Client: The target is a FeoA family protein from Croceitalea, possibly just one domain of it. Its sequence is: MATVAELKKGQKGIIKEFSDAFLPIKLLELGCLPGNMVELVQVAPLKDPIYINVNGSHISIRRSVAAQIELDIIEDTPVL

The starting binder is an antibody Fv, with each chain numbered sequentially: VH: EVQLVESGGGLVQPGGSLRLSCAASGFNLSDSLNHWVRQATGKGLEWVSGILGKRLRLYPDSVKGRFTISRENAKNSLYLQMNSLRAGDTAVYYCARTDLSGKHRTFGMDVWGQGTTVTVSS VL: DIQMTQSPSTLSASVGDRVTITCRASQSIDTFLAWYQQKPGKAPKLLIYKASTLQSGVPSRFSGSGSGTEFTLTISSLQPDDFATYYCKQSYDTITFGQGTKVEIK

Folding the sequences together gives this model.
Amino acid sequence: MATVAELKKGQKGIIKEFSDAFLPIKLLELGCLPGNMVELVQVAPLKDPIYINVNGSHISIRRSVAAQIELDIIEDTPVL
Amino acid sequence: EVQLVESGGGLVQPGGSLRLSCAASGFNLSDSLNHWVRQATGKGLEWVSGILGKRLRLYPDSVKGRFTISRENAKNSLYLQMNSLRAGDTAVYYCARTDLSGKHRTFGMDVWGQGTTVTVSS
Amino acid sequence: DIQMTQSPSTLSASVGDRVTITCRASQSIDTFLAWYQQKPGKAPKLLIYKASTLQSGVPSRFSGSGSGTEFTLTISSLQPDDFATYYCKQSYDTITFGQGTKVEIK
């Protein structure tokens, strides 16, 4: 199962579900909800934290938190 | 006409168990973040559990391992199973929701039930 | 856990007074703060969320401000209906409430 922690810079995914581990409530309030899109915007120089865009909100999270958010990765080169 | 109604409170002995219920009407519990919040007589509010989606269940350390939140979508009902009860669990228990639907989410508990009283006493 | 400390614990005021209640967080919570009003024997009522956004149906005499670690709830002209206990609540990591501020008639 892919998670937000496996996104590469510029990759997007659709949130599916959460693990039953700890998750900060602020993420739910910002729109980290099943069906919403998340994009990896940038990675800090030491590779943690990561900076994501969820519904227009830019937030910084630890990779350990990102690993709790399961998603389907969106392919960025669709065949037309 | 959004409503939450708690039930199942009562008197139990220390070490006992009790199951609280919360019936929702006017909205689907599956579309919101749902909570249990308690308040001892003359004291402040304490959040004791939250539930979202299929798997996310949240607890503070004070009740983790003793309390279990669950939801039955067919009955639009929220439950709190409380085990290994202590005198410190004596309180009014409220269910509440945070509406996460729509474009401009309410980031607070906008609907509350009337509360149900749990008394843990020997 | 993020601790929320309200001040004052009790406040005596008269109808028409400007009332200010302060809530302080033990670490930055950005604007993940809400204010609730509770009257005896009743469930809490949401007044303000996102630190400063007024909930629908709440009178405009209520306002909220702040970000980071310090927040205020202001009642611009206290009304008889406003004698109650007020709680702040953070939702940054988990959920914790302040201990409450009781607003009493002077």

What site does it cover?

Consultant: It covers a short target helix bearing Ile25, Lys26, Leu28, Glu29 and Leu30, with the neighbouring strand and loops. Every structure and outcome here is computed rather than measured, each effect coming from a comparison of predicted interfaces. Each trial starts from the best design so far and is judged against it.

Client: Does the VL Y92E variant retain less affinity than the starting design?

Consultant: No, it is predicted to retain about the same. VL Tyr92 rests against target Lys26 and hydrogen-bonds to it, both backbone to backbone and through a side chain. Glutamate stays in contact but trades those bonds for a salt bridge, apparently an even exchange. Tyrosine stays.

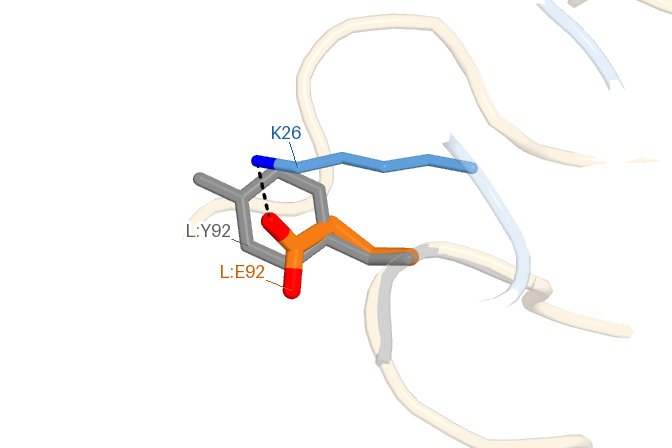
VL Y92E beside target Lys26, with the old side chain gray, the new one orange and target residues blue. In every panel, a dashed line is a polar contact in that particular model; the discussion ignores those that don't recur across predictions.

Client: Is VL D93E tolerated without loss of affinity?

Consultant: Yes, with predicted affinity essentially unchanged. Both aspartate and glutamate hold target Ile25 through a bond between backbones, which a longer side chain need not disturb.

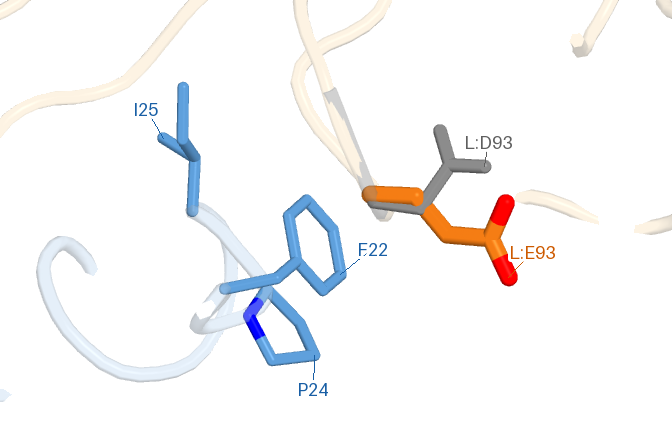
VL D93E with target Phe22, Pro24 and Ile25.

Client: Does VH K54D reduce binding to the target?

Consultant: No, predicted binding holds. VH Lys54, in CDR-H2, only grazes target Glu17. Aspartate brings a hydrogen bond involving the backbone, but also puts two negative charges close together. The effects may cancel, and lysine stays.

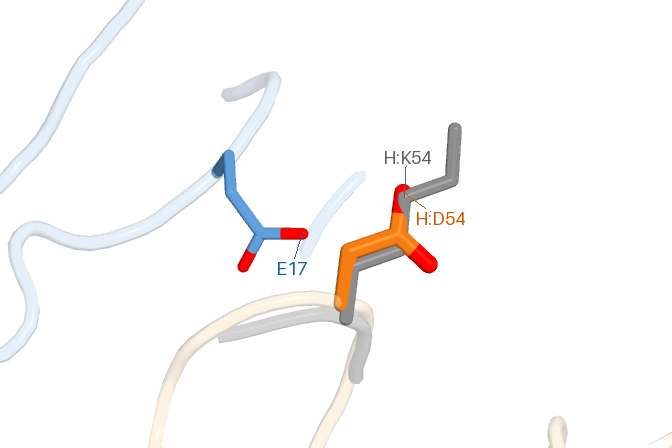
VH K54D next to target Glu17.

Client: Would VL Y92F make this binder worse or better?

Consultant: Neither, in the model. Removing the hydroxyl costs the side-chain hydrogen bond to target Lys26, while the backbone bond and the packing survive. The hydroxyl seems dispensable.

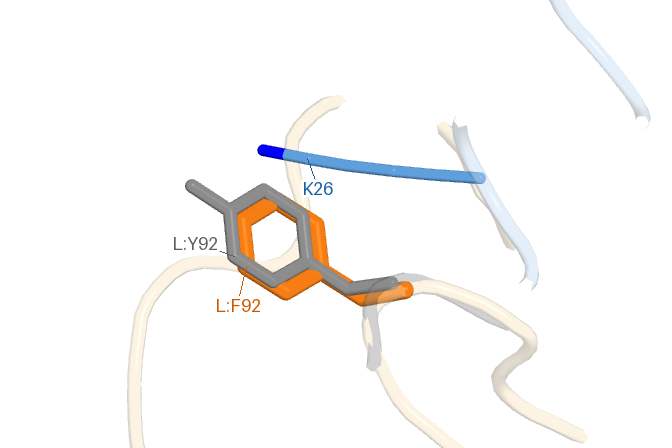
VL Y92F next to target Lys26.

Client: Does the VL F32W substitution tend to improve or spoil binding?

Consultant: It is predicted to spoil it. VL Phe32, in CDR-L1, lies against target Lys26, Glu29 and Leu30. Tryptophan loses the Glu29 contact, and VL Tyr92 loses its backbone bond to Lys26. The larger ring probably fits less well and disturbs its neighbour.

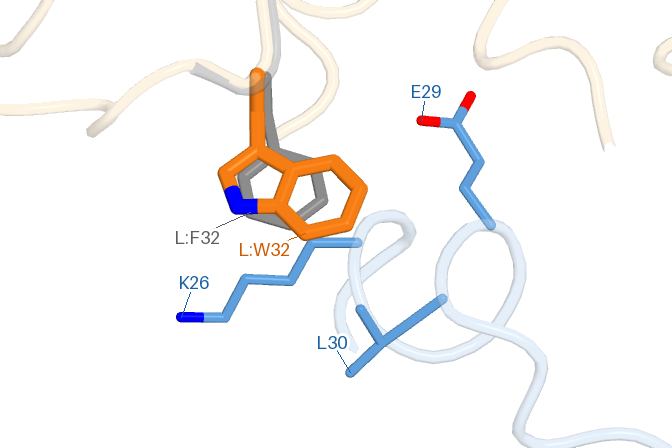
VL F32W among target Lys26, Glu29 and Leu30.

Client: Is binding worse or better with VL F32S?

Consultant: Worse, by prediction. Serine hardly reaches target Lys26 and Glu29 and leaves Leu30 altogether. Together with the tryptophan result, this suggests that the spot suits a hydrophobic group about the size of phenylalanine, which is kept.

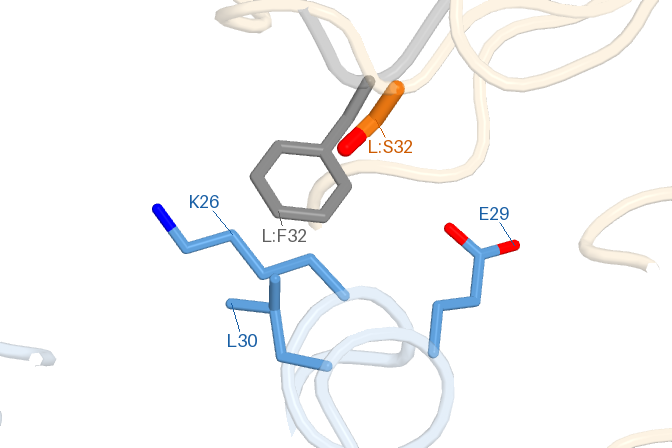
VL F32S with target Lys26, Glu29 and Leu30.

Client: Does the VH L56V variant retain less affinity than the best design so far?

Consultant: Yes, it is expected to retain less. VH Leu56, in CDR-H2, nestles among target Phe18, Leu23 and Leu28. Valine is also hydrophobic but one carbon shorter, and keeps only Phe18. Reach appears to matter in this patch, so leucine stays.

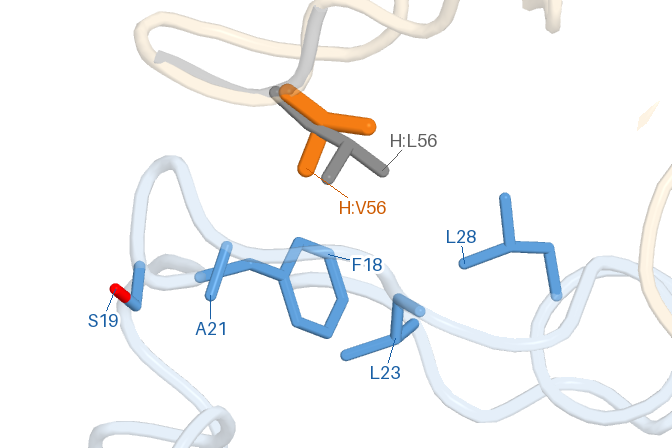
VH L56V facing target Phe18, Ser19, Ala21, Leu23 and Leu28.

Client: Is VH F107M tolerated without loss of affinity?

Consultant: Yes, modelled affinity is about the same. VH Phe107, in CDR-H3, leans on target Glu29, and methionine does likewise. The contact seems not to need an aromatic ring, but with nothing gained, phenylalanine remains.

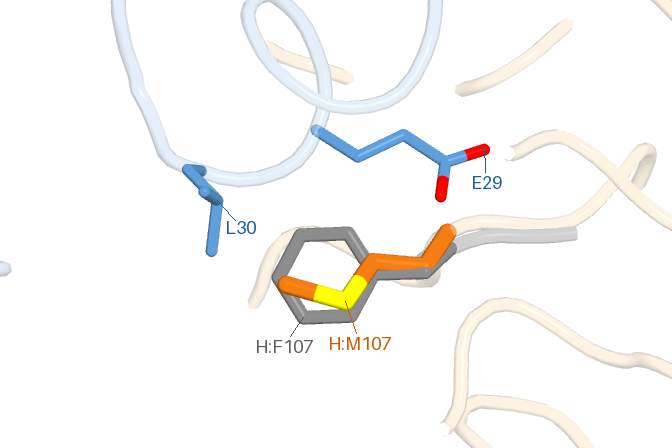
VH F107M near target Glu29 and Leu30.

Client: Does VL K89Y reduce binding?

Consultant: No, computed binding holds. Lysine and tyrosine at this CDR-L3 position both merely brush target Glu29, so the positive charge probably contributes little. Elsewhere VH Leu58 slips off target Ile25, without an evident net cost. The substitution is not carried forward.

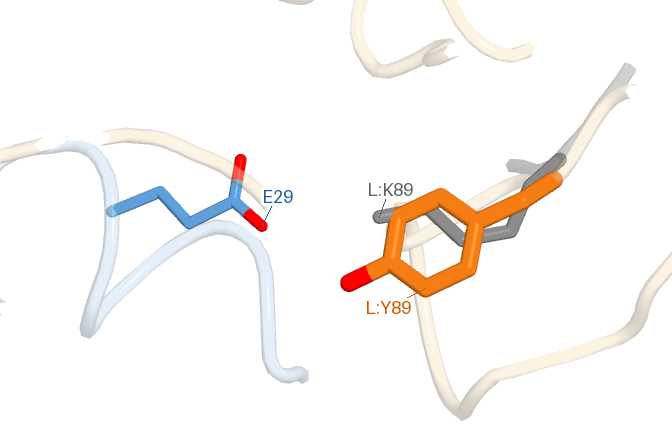
VL K89Y near target Glu29.

Client: Would VH R105L make the binder worse or better?

Consultant: Neither, as predicted. VH Arg105, in CDR-H3, skims target Glu29, Gly31, Leu33 and Asn55. Leucine replaces those glancing contacts with firmer hydrophobic contact on Leu33, which seems to be worth about as much. The starting design is still the best design so far.

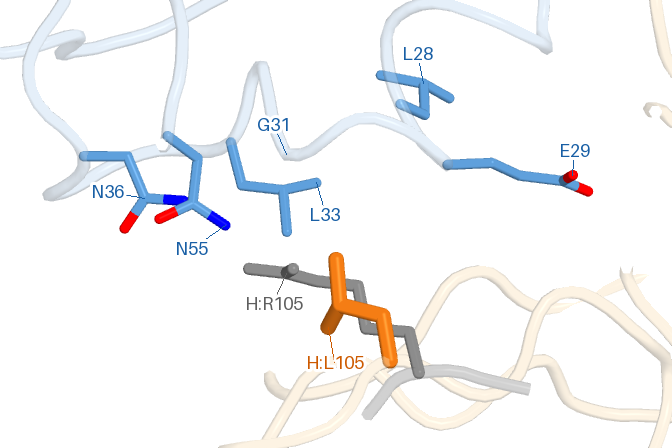
VH R105L with target Leu28, Glu29, Gly31, Leu33, Asn36 and Asn55.

Client: Does the VH L58Y substitution tend to improve or spoil binding?

Consultant: It is predicted to improve it. VH Leu58, in CDR-H2, contacts only target Ile25. Tyrosine keeps that contact, adds Phe22 and hydrogen-bonds to the backbone of Leu23. Its neighbours engage too: framework VH Trp47 meets target Ile25, VH Leu56 reaches Phe22, and VH Arg57 forms a backbone-to-backbone bond with Ala21.

A ring with a polar tip plausibly suits this loop, which offers both hydrophobic side chains and accessible backbone. This becomes the best design so far, and VH Tyr58 is carried forward.

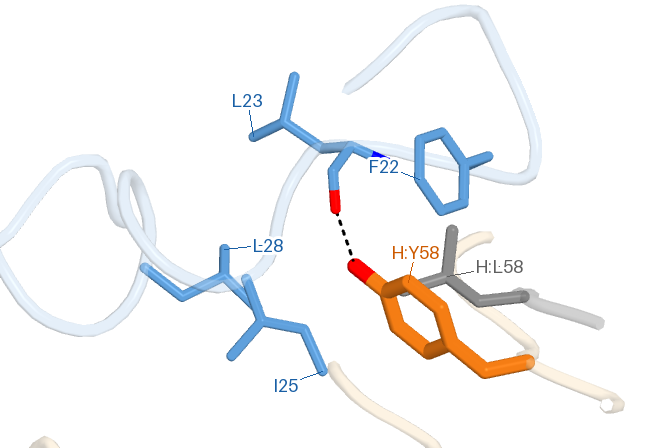
VH L58Y among target Phe22, Leu23, Ile25 and Leu28.

Client: Is binding worse or better with VL S91R?

Consultant: Much worse, in the prediction. VL Ser91, in CDR-L3, hydrogen-bonds to target Glu29 and shares a backbone bond with Lys26. Arginine keeps the backbone bond, forms a salt bridge with Glu29 and touches Ile25, while VH Leu33 loses target Leu28. The contacts alone do not explain so large a drop, though a bulky charged group may crowd a place that suits serine. Serine is kept.

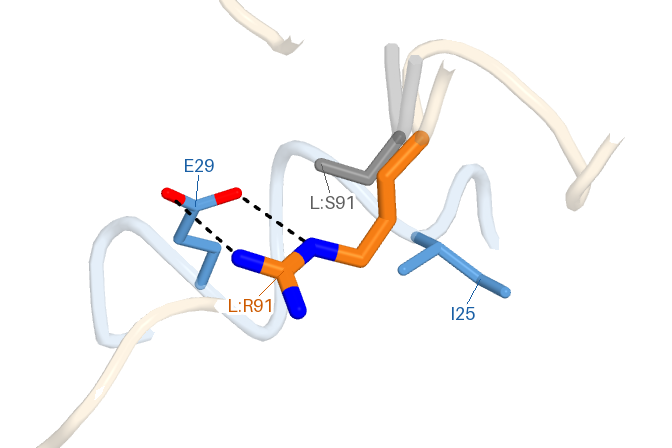
VL S91R with target Ile25 and Glu29.

Client: Does the VH L56E variant retain less affinity than the best design so far?

Consultant: Yes, far less is predicted. VH Leu56 now lies against target Phe18, Ala21, Phe22, Leu23 and Leu28. Glutamate keeps only the Phe18 packing and adds a hydrogen bond to the Leu23 backbone. VH Arg57 loses its bond to target Ala21, and VH Lys54 and Arg55 lose their packing against target Glu17 and Ser19.

New contacts elsewhere, including a salt bridge from VH Arg55 to target Glu17, do not compensate. As with valine, hydrophobic coverage shrinks, and a charge in this patch probably adds a penalty for shedding water. Leucine stays.

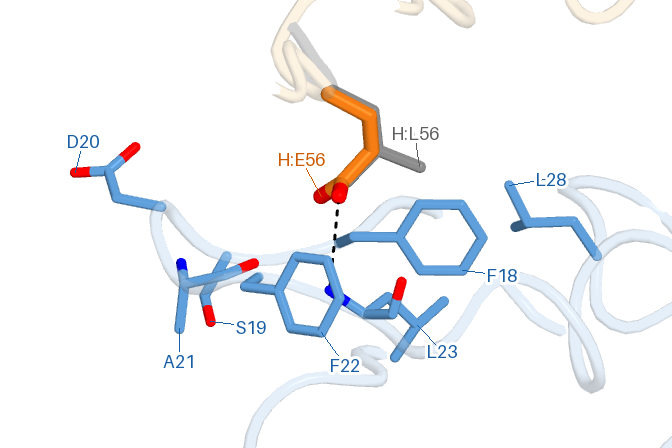
VH L56E facing target Phe18, Ser19, Asp20, Ala21, Phe22, Leu23 and Leu28.

Client: Is VL D93I tolerated without loss of affinity?

Consultant: Yes, predicted affinity hardly moves. Isoleucine preserves the backbone bond to target Ile25 and adds contact with Phe22, while VH Leu33 loses touch with Ile25. Acidic and hydrophobic side chains fare alike here, suggesting that the backbone does the work. Aspartate remains.

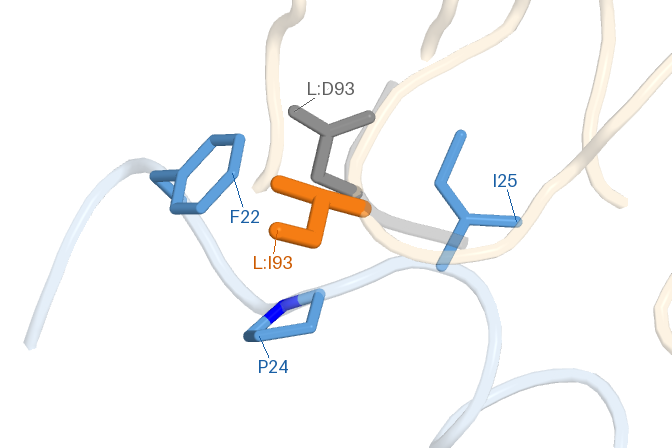
VL D93I with target Phe22, Pro24 and Ile25.

Client: Does VH Y58N reduce binding?

Consultant: Yes, it sharply reduces predicted binding. Asparagine still touches target Phe22 but gives up Ile25 and the bond to the Leu23 backbone. VH Trp47 and VL Ile95 also lose target Ile25, and VH Leu56 loses Ala21. A new hydrogen bond from VH Arg55 to target Glu17 does not make up for this. Hydrogen-bonding ability seems insufficient without tyrosine's length and hydrophobic surface, so tyrosine stays.

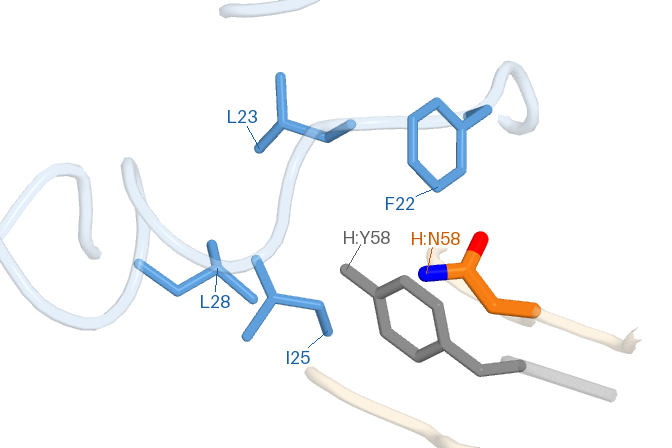
VH Y58N among target Phe22, Leu23, Ile25 and Leu28.

Client: Would VL Y92L make the binder worse or better?

Consultant: Neither, according to the model. Leucine drops the side-chain hydrogen bond but still lies along target Lys26, and its backbone bonds to both Ile25 and Lys26. VH Leu33 loses its contact with target Ile25. Every residue tried here stays against Lys26, which may explain the tolerance. Tyrosine is retained.

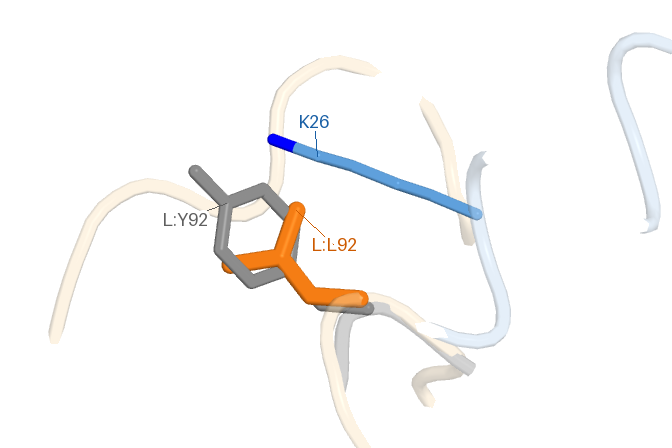
VL Y92L next to target Lys26.

Client: Does the VH L52Y substitution tend to improve or spoil binding?

Consultant: It is predicted to improve it. In the best design so far, VH Leu52 of CDR-H2 contacts only target Leu28. Tyrosine spans Phe18, Leu28, Leu33 and Pro34, probably covering hydrophobic surface that leucine is too small to reach. It is carried forward.

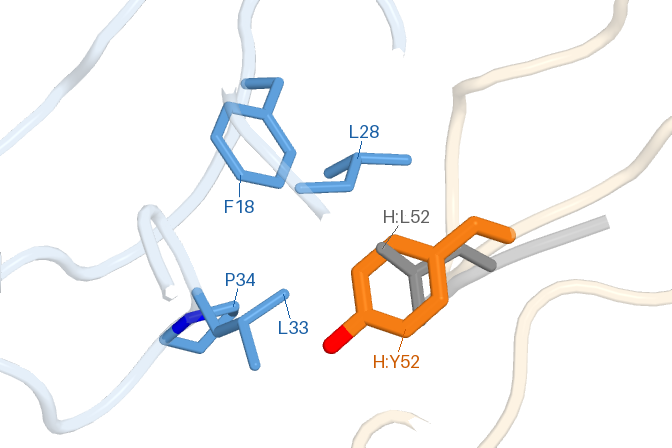
VH L52Y among target Phe18, Leu28, Leu33 and Pro34.

Client: Which design is best overall?

Consultant: The one with VH L52Y + L58Y. Its predicted binding is far better than that of the starting design, and its interface is modelled with confidence. Its sequence is: VH: EVQLVESGGGLVQPGGSLRLSCAASGFNLSDSLNHWVRQATGKGLEWVSGIYGKRLRYYPDSVKGRFTISRENAKNSLYLQMNSLRAGDTAVYYCARTDLSGKHRTFGMDVWGQGTTVTVSS VL: DIQMTQSPSTLSASVGDRVTITCRASQSIDTFLAWYQQKPGKAPKLLIYKASTLQSGVPSRFSGSGSGTEFTLTISSLQPDDFATYYCKQSYDTITFGQGTKVEIK

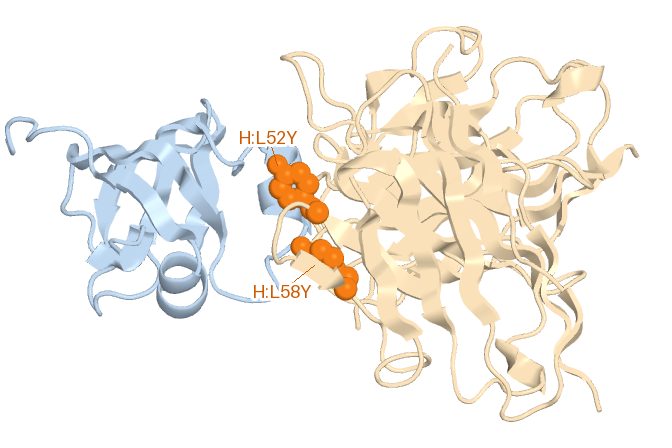
The whole final complex, with the target pale blue, the binder pale orange and the side chains that differ from the start as orange spheres.

Client: What does this target want from a binder?

Consultant: The predictions favor broad hydrophobic coverage from CDR-H2. That means tyrosine at VH 52 across target Phe18, Leu28, Leu33 and Pro34, leucine at VH 56 among Phe18, Leu23 and Leu28, and tyrosine at VH 58 against Phe22 and Ile25, bonded to the Leu23 backbone.

Along the target helix, they favor phenylalanine at VL 32 against Lys26 and Leu30, and a small serine at VL 91 bonded to Glu29. VL 92 and 93 contribute backbone bonds and accept varied side chains, while VH 54, 105 and 107 and VL 89 each tolerate the one alternative tried.

The predictions argue against shortening or charging VH 56, a small polar residue at VH 58, either tryptophan or serine at VL 32, and arginine at VL 91. No added salt bridge brings a predicted gain here; the gains come from aromatic rings that cover more of the target's hydrophobic surface.